# Reading a minibinder's interface with bat interleukin-1

The surface this binder covers on interleukin-1 from bats (Microchiroptera) is a patchwork of loops, short stretches of strand and helical turns. The binder is a helical miniprotein of 78 residues.

Target sequence: MVLLTESPEADMSTISAQESPGLHSVRDSLQMVWVLKGKSLIAVPSSSNVKPVTICSAPCTDAKYHSDEKGNLIYLGIKDVDLCLFCAKIDGQPTLQLEEKQIMALYKEKNAQEPFLFLRSLEGSTSSFQSFAYPGWFIATSSEVGQPVTLTQERGTTFNTNFYFTPEE

Starting binder sequence: QLFSAARRRILRKVLRELRPVASSYTRREIFEIAYFQFYHELEDRYGSAVSDLSEEEFERLFRRALRESPEELRALFQ

In silico complex, binder last:
């Protein structure tokens, strides 16, 4: 058995389970950012008076979900509060909600919690986020200022479903 | 010593299963996936001998198993 020595550069010894989740800033195609208002995310123009949320991401660690190469399957939460993005039906319609949950409690579990999962796809320089529990439903923002971040089936016209999802280091 | 042959066998299995989908994930995400799949596979087999380990003790076990893995599997983290 041959053991390789660790590299002193960017190597596995500098990675820790404690450094997940990943931290990202989010902007839509109209350069709007997300702010937390109560238990809702609201899309507003960026300004010096706005404090945008930072989004945490962590991978699905349940091997049963990795058999298909569908892209980046992740959980999404809000940095510094115990809220995760969550998809559930209200009156028969999938809706985006914020649920009281620590993102660590999701990705450390053996079994995935499907309502909290999103499939992230790279679409040029942006990402889209499809609900895993409700295929065809995407995280979306309206072009109208001050509207909630929501889910939509209809990409492209009324709703923006592409986001600049930029690592914060 | 601790779980010696089993740690190597289990982590190798985890990494082989992860390889086909690894291009969808960052290096740090791959680390997280491998870490927790390794934990749960070992815990399934050895129960409280695994769950009673501190987080620090388990991380050392994982990193040892990773260093003992074939180079082509360790490349997933590069």
């Amino acid at each position: 058995m041959v053991l390789l020595t660790e590299s002193p550069e960017a190597d596995m010894s500098t990675i820790s389970a404690q450094e997940s989740p990943g931290l990202h800033s989010v902007r839509d195609s109209l350069q709007m950012v997300w702010v937390l208002k109560g238990k809702s995310l609201i899309a507003v123009p960026s300004s010096s008076n706005v404090k945008p949320v930072t989004i945490c991401s962590a991978p699905c660690t349940d091997a049963k979900y990795h058999s298909d190469e569908k892209g980046n399957l992740i959980y999404l939460g809000i940095k510094d509060v115990d809220l995760c993005l969550f998809c559930a039906k209200i009156d028969g319609q999938p809706t985006l909600q914020l649920e009281e949950k620590q993102i660590m409690a999701l990705y450390k579990e053996k079994n995935a919690q499907e309502p909290f999962l999103f499939l992230r796809s790279l679409e040029g320089s942006t990402s889209s986020f499809q609900s895993f529990a409700y295929p065809g439903w995407f995280i979306a923002t309206s072009s109208e200022v001050g509207q909630p971040v929501t889910l939509t089936q209809e990409r492209g016209t009324t709703f923006n479903t592409n986001f600049y999802f930029t690592p914060e280091e | 010593q601790l779980f010696s042959a089993a740690r190597r066998r289990i982590l190798r299995k985890v990494l082989r299963e992860l390889r086909p989908v690894a291009s969808s994930y960052t290096r740090r995400e791959i680390f997280e996936i491998a870490y927790f799949q390794f934990y749960h596979e070992l815990e399934d087999r050895y129960g409280s001998a695994v769950s009673d380990l501190s987080e620090e003790e388990f991380e050392r076990l994982f990193r040892r198993a990773l260093r003992e893995s074939p180079e082509e599997l360790r490349a997933l983290f590069q």

All structures and binding effects here are computed predictions that would need testing in the laboratory. Each mutant is made from, and compared with, the best design so far, called the parent. Every mutation is in the binder.

## Mutant 1

Problem: Binder loop residue Y25 rests against target P59 and N72 and hydrogen-bonds to the L73 backbone, while binder R74, in helix 5, has no lasting contact. What follows from Y to M at position 25 with R to I at position 74?

Solution: The modelled interaction gets much weaker, and the mutant cannot be placed reliably. Losing the tyrosine's ring and hydroxyl is a plausible cause, though the mutations are not separated.

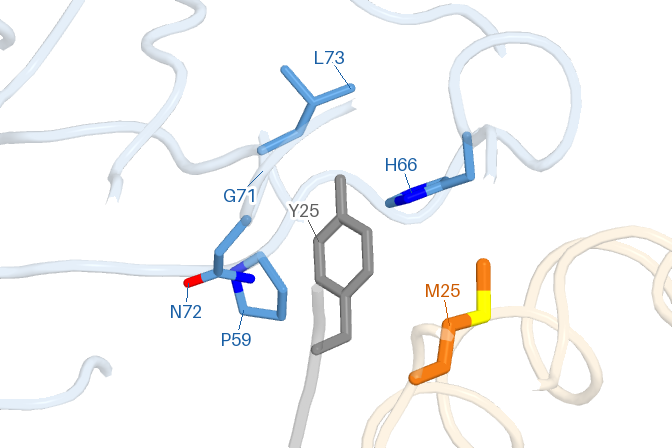
Y to M at position 25 near target P59, N72 and L73, with the old side chain gray, the new one orange and the target blue. Each close-up shows one of several predicted models, with close polar atoms joined by dashes; only those that persist from model to model count as bonds in the text.

## Mutant 2

Problem: In binder helix 2, Q37 hydrogen-bonds to the target's T61 backbone and touches A63. How does Q to I at position 37 fare?

Solution: The predicted interaction is far weaker. Isoleucine still meets A63 but cannot form the hydrogen bond, which probably matters. Binder E29 also loses its bond to target N72, and new contacts with target H66 and G71 do not compensate.

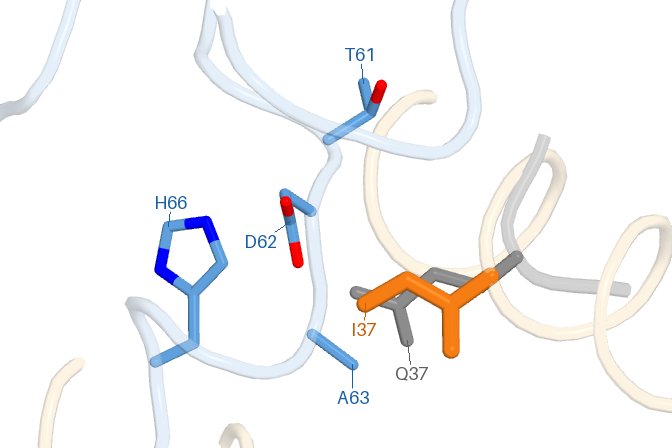
Q to I at position 37, beside target T61 and A63.

## Mutant 3

Problem: Binder H40, in helix 2, hydrogen-bonds to the backbone of target K108 and K110 and lies against E109 and K110. What does H to R at position 40 do?

Solution: It greatly weakens the modelled interaction, leaving no dependable pose. Arginine may be too long to reproduce the compact ring's bonds, and it brings positive charge near the lysines.

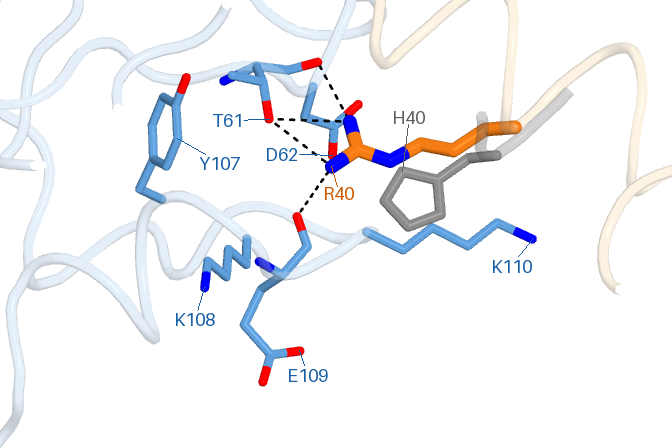
H to R at position 40, with target K108, E109 and K110.

## Mutant 4

Problem: Binder Y25 contacts target P59, N72 and L73, and binder R67, in helix 4, grazes target L3 and E6. What happens with Y to W at position 25 and R to Y at position 67?

Solution: The modelled interaction becomes much weaker. The pose shifts: W25 touches target P59, N72, L73 and I74 without the backbone hydrogen bond, and Y67 meets target E9. The bulkier ring may displace the binder, but either mutation could contribute.

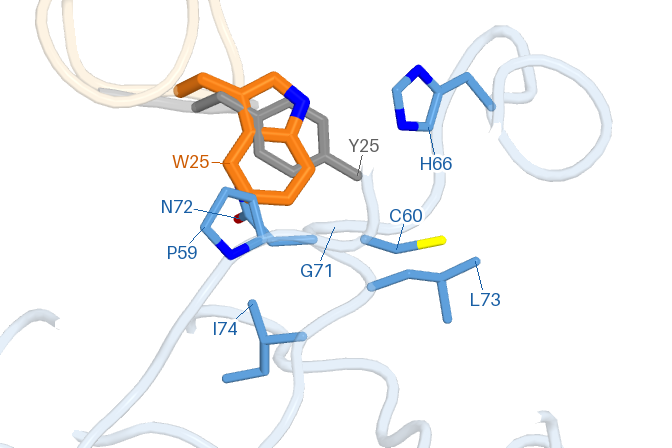
Y to W at position 25, among target P59, N72, L73 and I74.

## Mutant 5

Problem: Binder R63, in helix 4, bonds to the backbone of target M12 and I15 and touches S13; binder E71, in helix 5, has no regular partner. What is the effect of R to K at position 63 with E to D at position 71?

Solution: The predicted interaction is essentially unchanged, and the parent stays. K63 bonds to the backbone of target M12, S13 and I15, while D71 remains uninvolved. Both mutations preserve charge, and lysine apparently serves as a substitute donor.

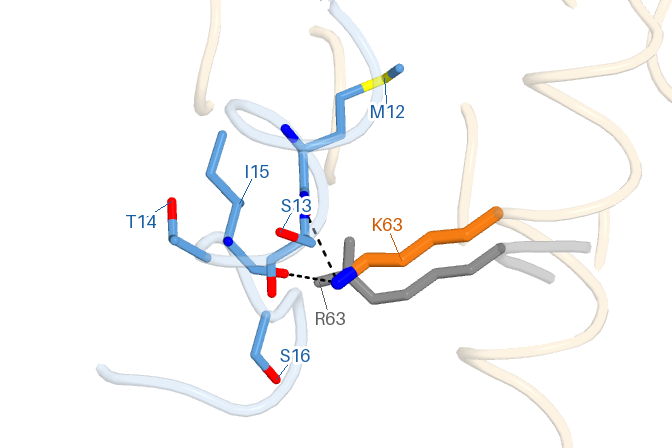
R to K at position 63, next to target M12, S13 and I15.

## Mutant 6

Problem: Binder R27, in helix 2, leans on target I15. What comes of R to I at position 27?

Solution: The modelled interaction weakens sharply, with no trustworthy placement. The old contact does not explain so large an effect, although a hydrophobic neighbour evidently does not guarantee that isoleucine suits.

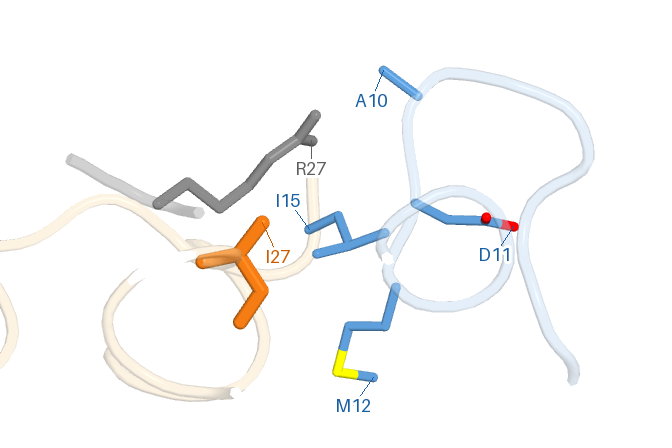
R to I at position 27, overlaid on the parent's pose near target D11, M12 and I15.

## Mutant 7

Problem: Binder S24, in helix 1, touches target G71, and its backbone hydrogen-bonds to N72. How does S to F at position 24 compare?

Solution: The modelled interaction gets stronger, and this mutant becomes the parent. F24 keeps the backbone bond and spreads over target D68, G71 and N72, while binder Y25 gains a bond to the G71 backbone. Glycine leaves the main chain exposed, which likely suits a flat ring.

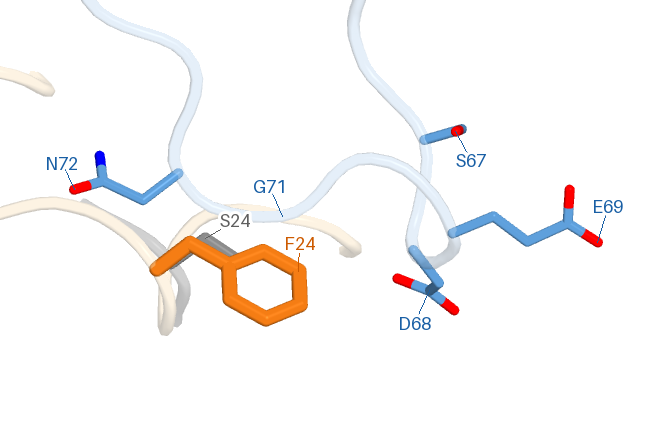
S to F at position 24, by target D68, G71 and N72.

## Mutant 8

Problem: Binder H40 grips the target's K108–K110 backbone, and binder D44, a helical turn away, forms a salt bridge with K110. What results from H to K at position 40 and D to Y at position 44?

Solution: A much weaker interaction is predicted, with no clear pose. Together the mutations remove the ring and the salt bridge and add positive charge near target lysines; any of these could be responsible.

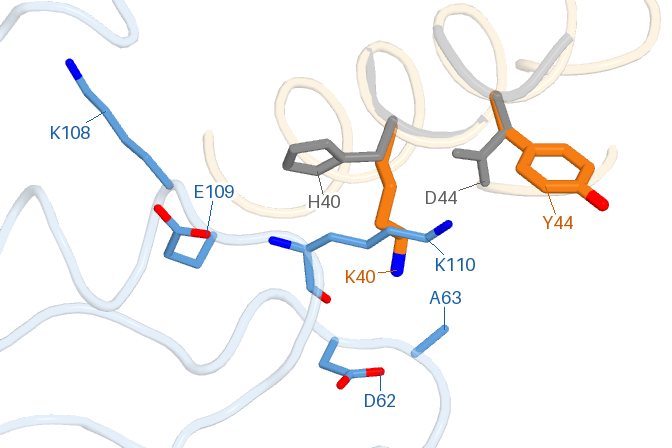
H to K at position 40 and D to Y at position 44, overlaid on the parent's pose near target K108, E109 and K110.

## Mutant 9

Problem: Binder Y25 now bonds to the backbone of target G71 and L73, and binder H40 to that of K108 and K110. What about Y to I at position 25 with H to Y at position 40?

Solution: The modelled interaction is far weaker, and the binder's position becomes uncertain. Isoleucine has no hydroxyl and tyrosine is longer than histidine, so both sites may be disturbed.

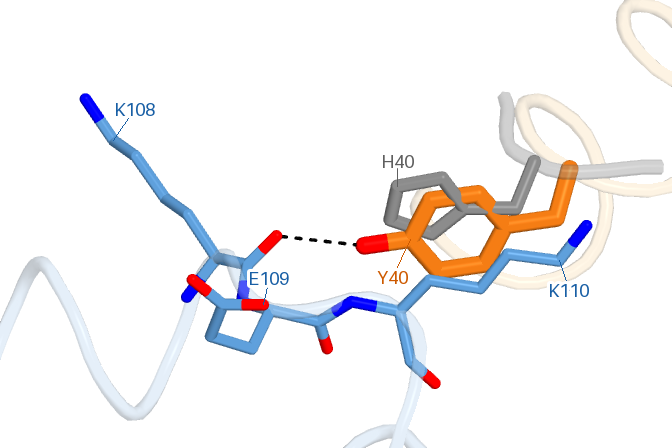
H to Y at position 40, facing target K108, E109 and K110.

## Mutant 10

Problem: Binder H40 both touches and hydrogen-bonds to the target's K108–K110 stretch. What does H to Q at position 40 bring?

Solution: The predicted interaction gets much weaker. Q40 touches target K110 but makes neither backbone bond. Since even a neutral, polar replacement falls short, histidine's geometry seems to matter beyond any question of charge.

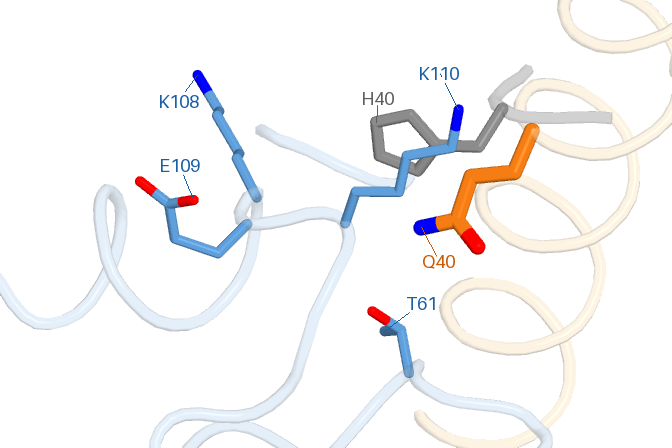
H to Q at position 40, near target T61, K108 and K110.

## Mutant 11

Problem: Binder F24 covers target D68, G71 and N72. What follows from F to R at position 24?

Solution: The modelled interaction weakens greatly. R24 bonds to the target's D68 backbone and retains the G71 contact and its backbone bond to N72, but binder Y25 loses its bond to target L73. A flexible chain probably supports this region less well than a ring.

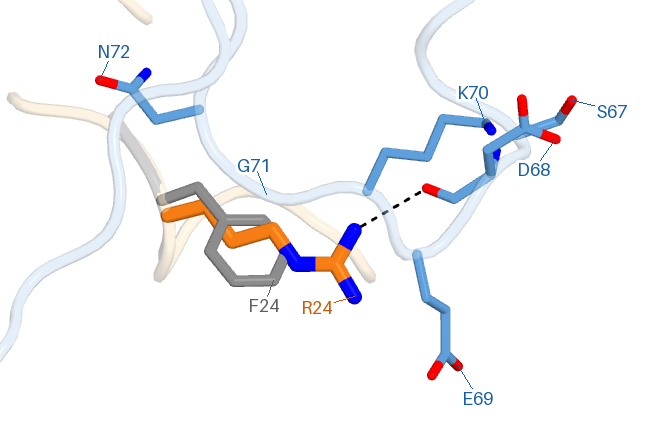
F to R at position 24, alongside target D68, G71 and N72.

## Mutant 12

Problem: Binder I33, in helix 2, nestles among target P59, T61 and H66. How does I to E at position 33 fare?

Solution: The interaction is predicted to be much weaker, and no reliable arrangement emerges. Putting a carboxylate in place of a hydrophobic contact probably costs it water without supplying a good partner.

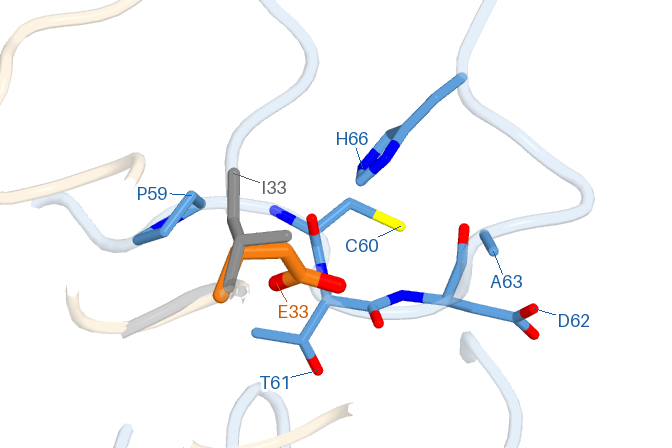
I to E at position 33, overlaid on the parent's pose among target P59, T61 and H66.

## Mutant 13

Problem: Binder F24 and Y25 together cover target P59, D68 and G71–L73. What happens with F to L at position 24 and Y to A at position 25?

Solution: The modelled interaction gets far weaker, without a credible pose. Both rings and the tyrosine hydroxyl disappear, which likely strips this patch of support, but leucine's own effect is unknown.

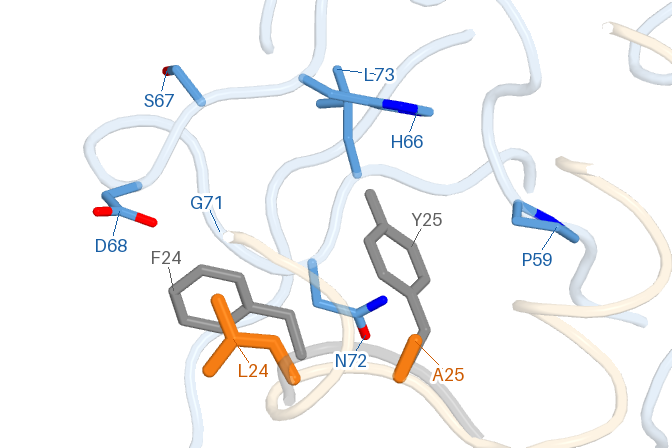
F to L at position 24 and Y to A at position 25, overlaid on the parent's pose near target P59, G71, N72 and L73.

## Mutant 14

Problem: Binder I33 sits against target P59, T61 and H66. What is the effect of I to T at position 33?

Solution: Here the predicted interaction is much weaker and the placement unreliable. Threonine keeps the branching but is smaller and polar. Taken with glutamate, this suggests a need for hydrophobic bulk.

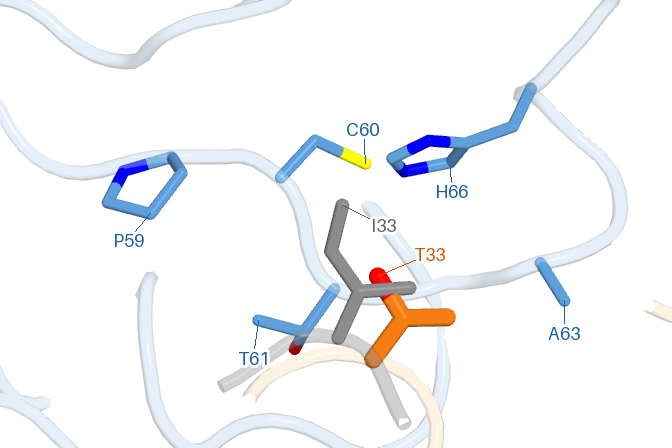
I to T at position 33, with target P59, T61 and H66.

## Mutant 15

Problem: In binder helix 2, E32 touches target P59, and F36 lies against target A17, T61, Y107 and K108. What comes of E to Q at position 32 with F to Q at position 36?

Solution: The modelled interaction strengthens, making this the new parent. In a shifted pose, Q32 bonds to the backbone of target A17 and S20, touches A17, P59 and Y107, and bonds to Y107 through its own backbone. Q36 retains target T61, Y107 and K108. Binder R28 trades its salt bridge with target E19 for bonding to S20.

Unlike glutamate, glutamine can donate hydrogen bonds to backbone carbonyls, which may explain the gain, though neither mutation is tested alone.

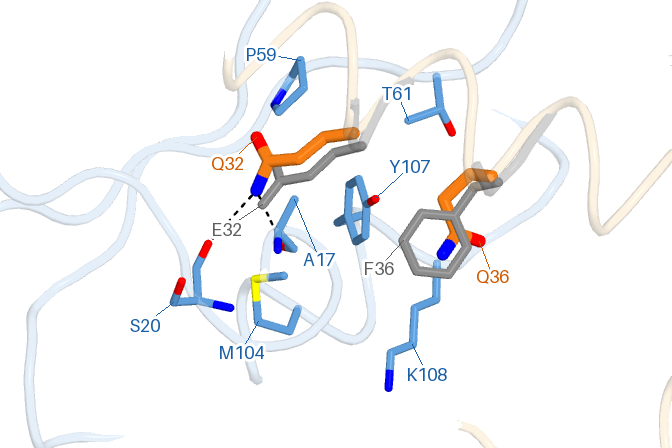
E to Q at position 32 and F to Q at position 36, amid target A17, S20, P59, T61, Y107 and K108.

## Mutant 16

Problem: Binder F24 now rests on target D68 and G71, and binder R63 only brushes target M12 and I15. How do F to Y at position 24 and R to K at position 63 compare?

Solution: The modelled interaction holds about level, so the parent is retained. Y24 touches target K70 and G71 and keeps its backbone bond to N72, K63 skims target I15, and binder Y25 loses its bond to target G71. Preserving the aromatic ring appears sufficient.

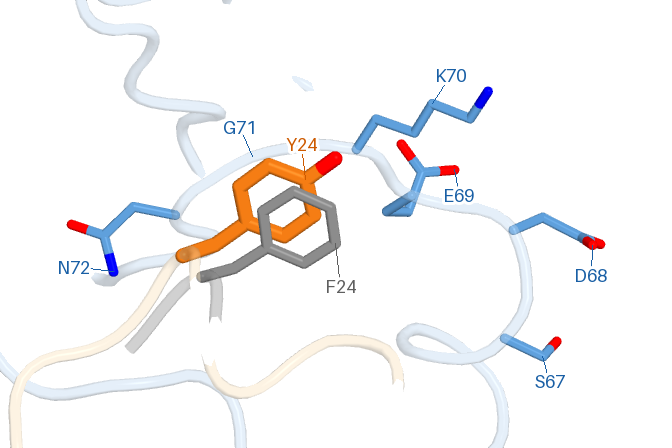
F to Y at position 24, beside target D68, K70 and G71.

## The resulting design

The best design is mutant 15, carrying S to F at position 24, E to Q at position 32 and F to Q at position 36. Its modelled interaction is far stronger than that of the starting binder, and its interface is predicted with confidence.

Final binder sequence: QLFSAARRRILRKVLRELRPVASFYTRREIFQIAYQQFYHELEDRYGSAVSDLSEEEFERLFRRALRESPEELRALFQ

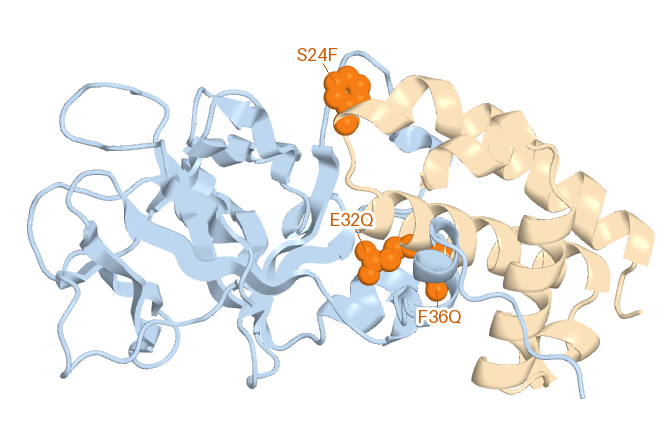
The whole final complex, with the target pale blue, the binder pale orange and side chains that differ from the start as orange spheres.

## What this target wants

The predictions favor aromatic rings against the target's D68–L73 stretch: phenylalanine or tyrosine at binder position 24, and tyrosine at 25, whose hydroxyl can reach the backbone. Every replacement of binder Y25 fares poorly, though each comes with a second mutation.

Along binder helix 2, they favor hydrophobic I33 against target P59, T61 and H66, surrounded by side chains that bond to the target's backbone: Q32 (introduced together with Q36) to A17 and S20, Q37 to T61, and H40 to K108. Binder D44 supplies a salt bridge to target K110, while binder position 63 appears to accept either arginine or lysine.

They argue against arginine at binder position 24, isoleucine at 27 or 37, polar or charged residues at 33, and replacing the histidine at 40.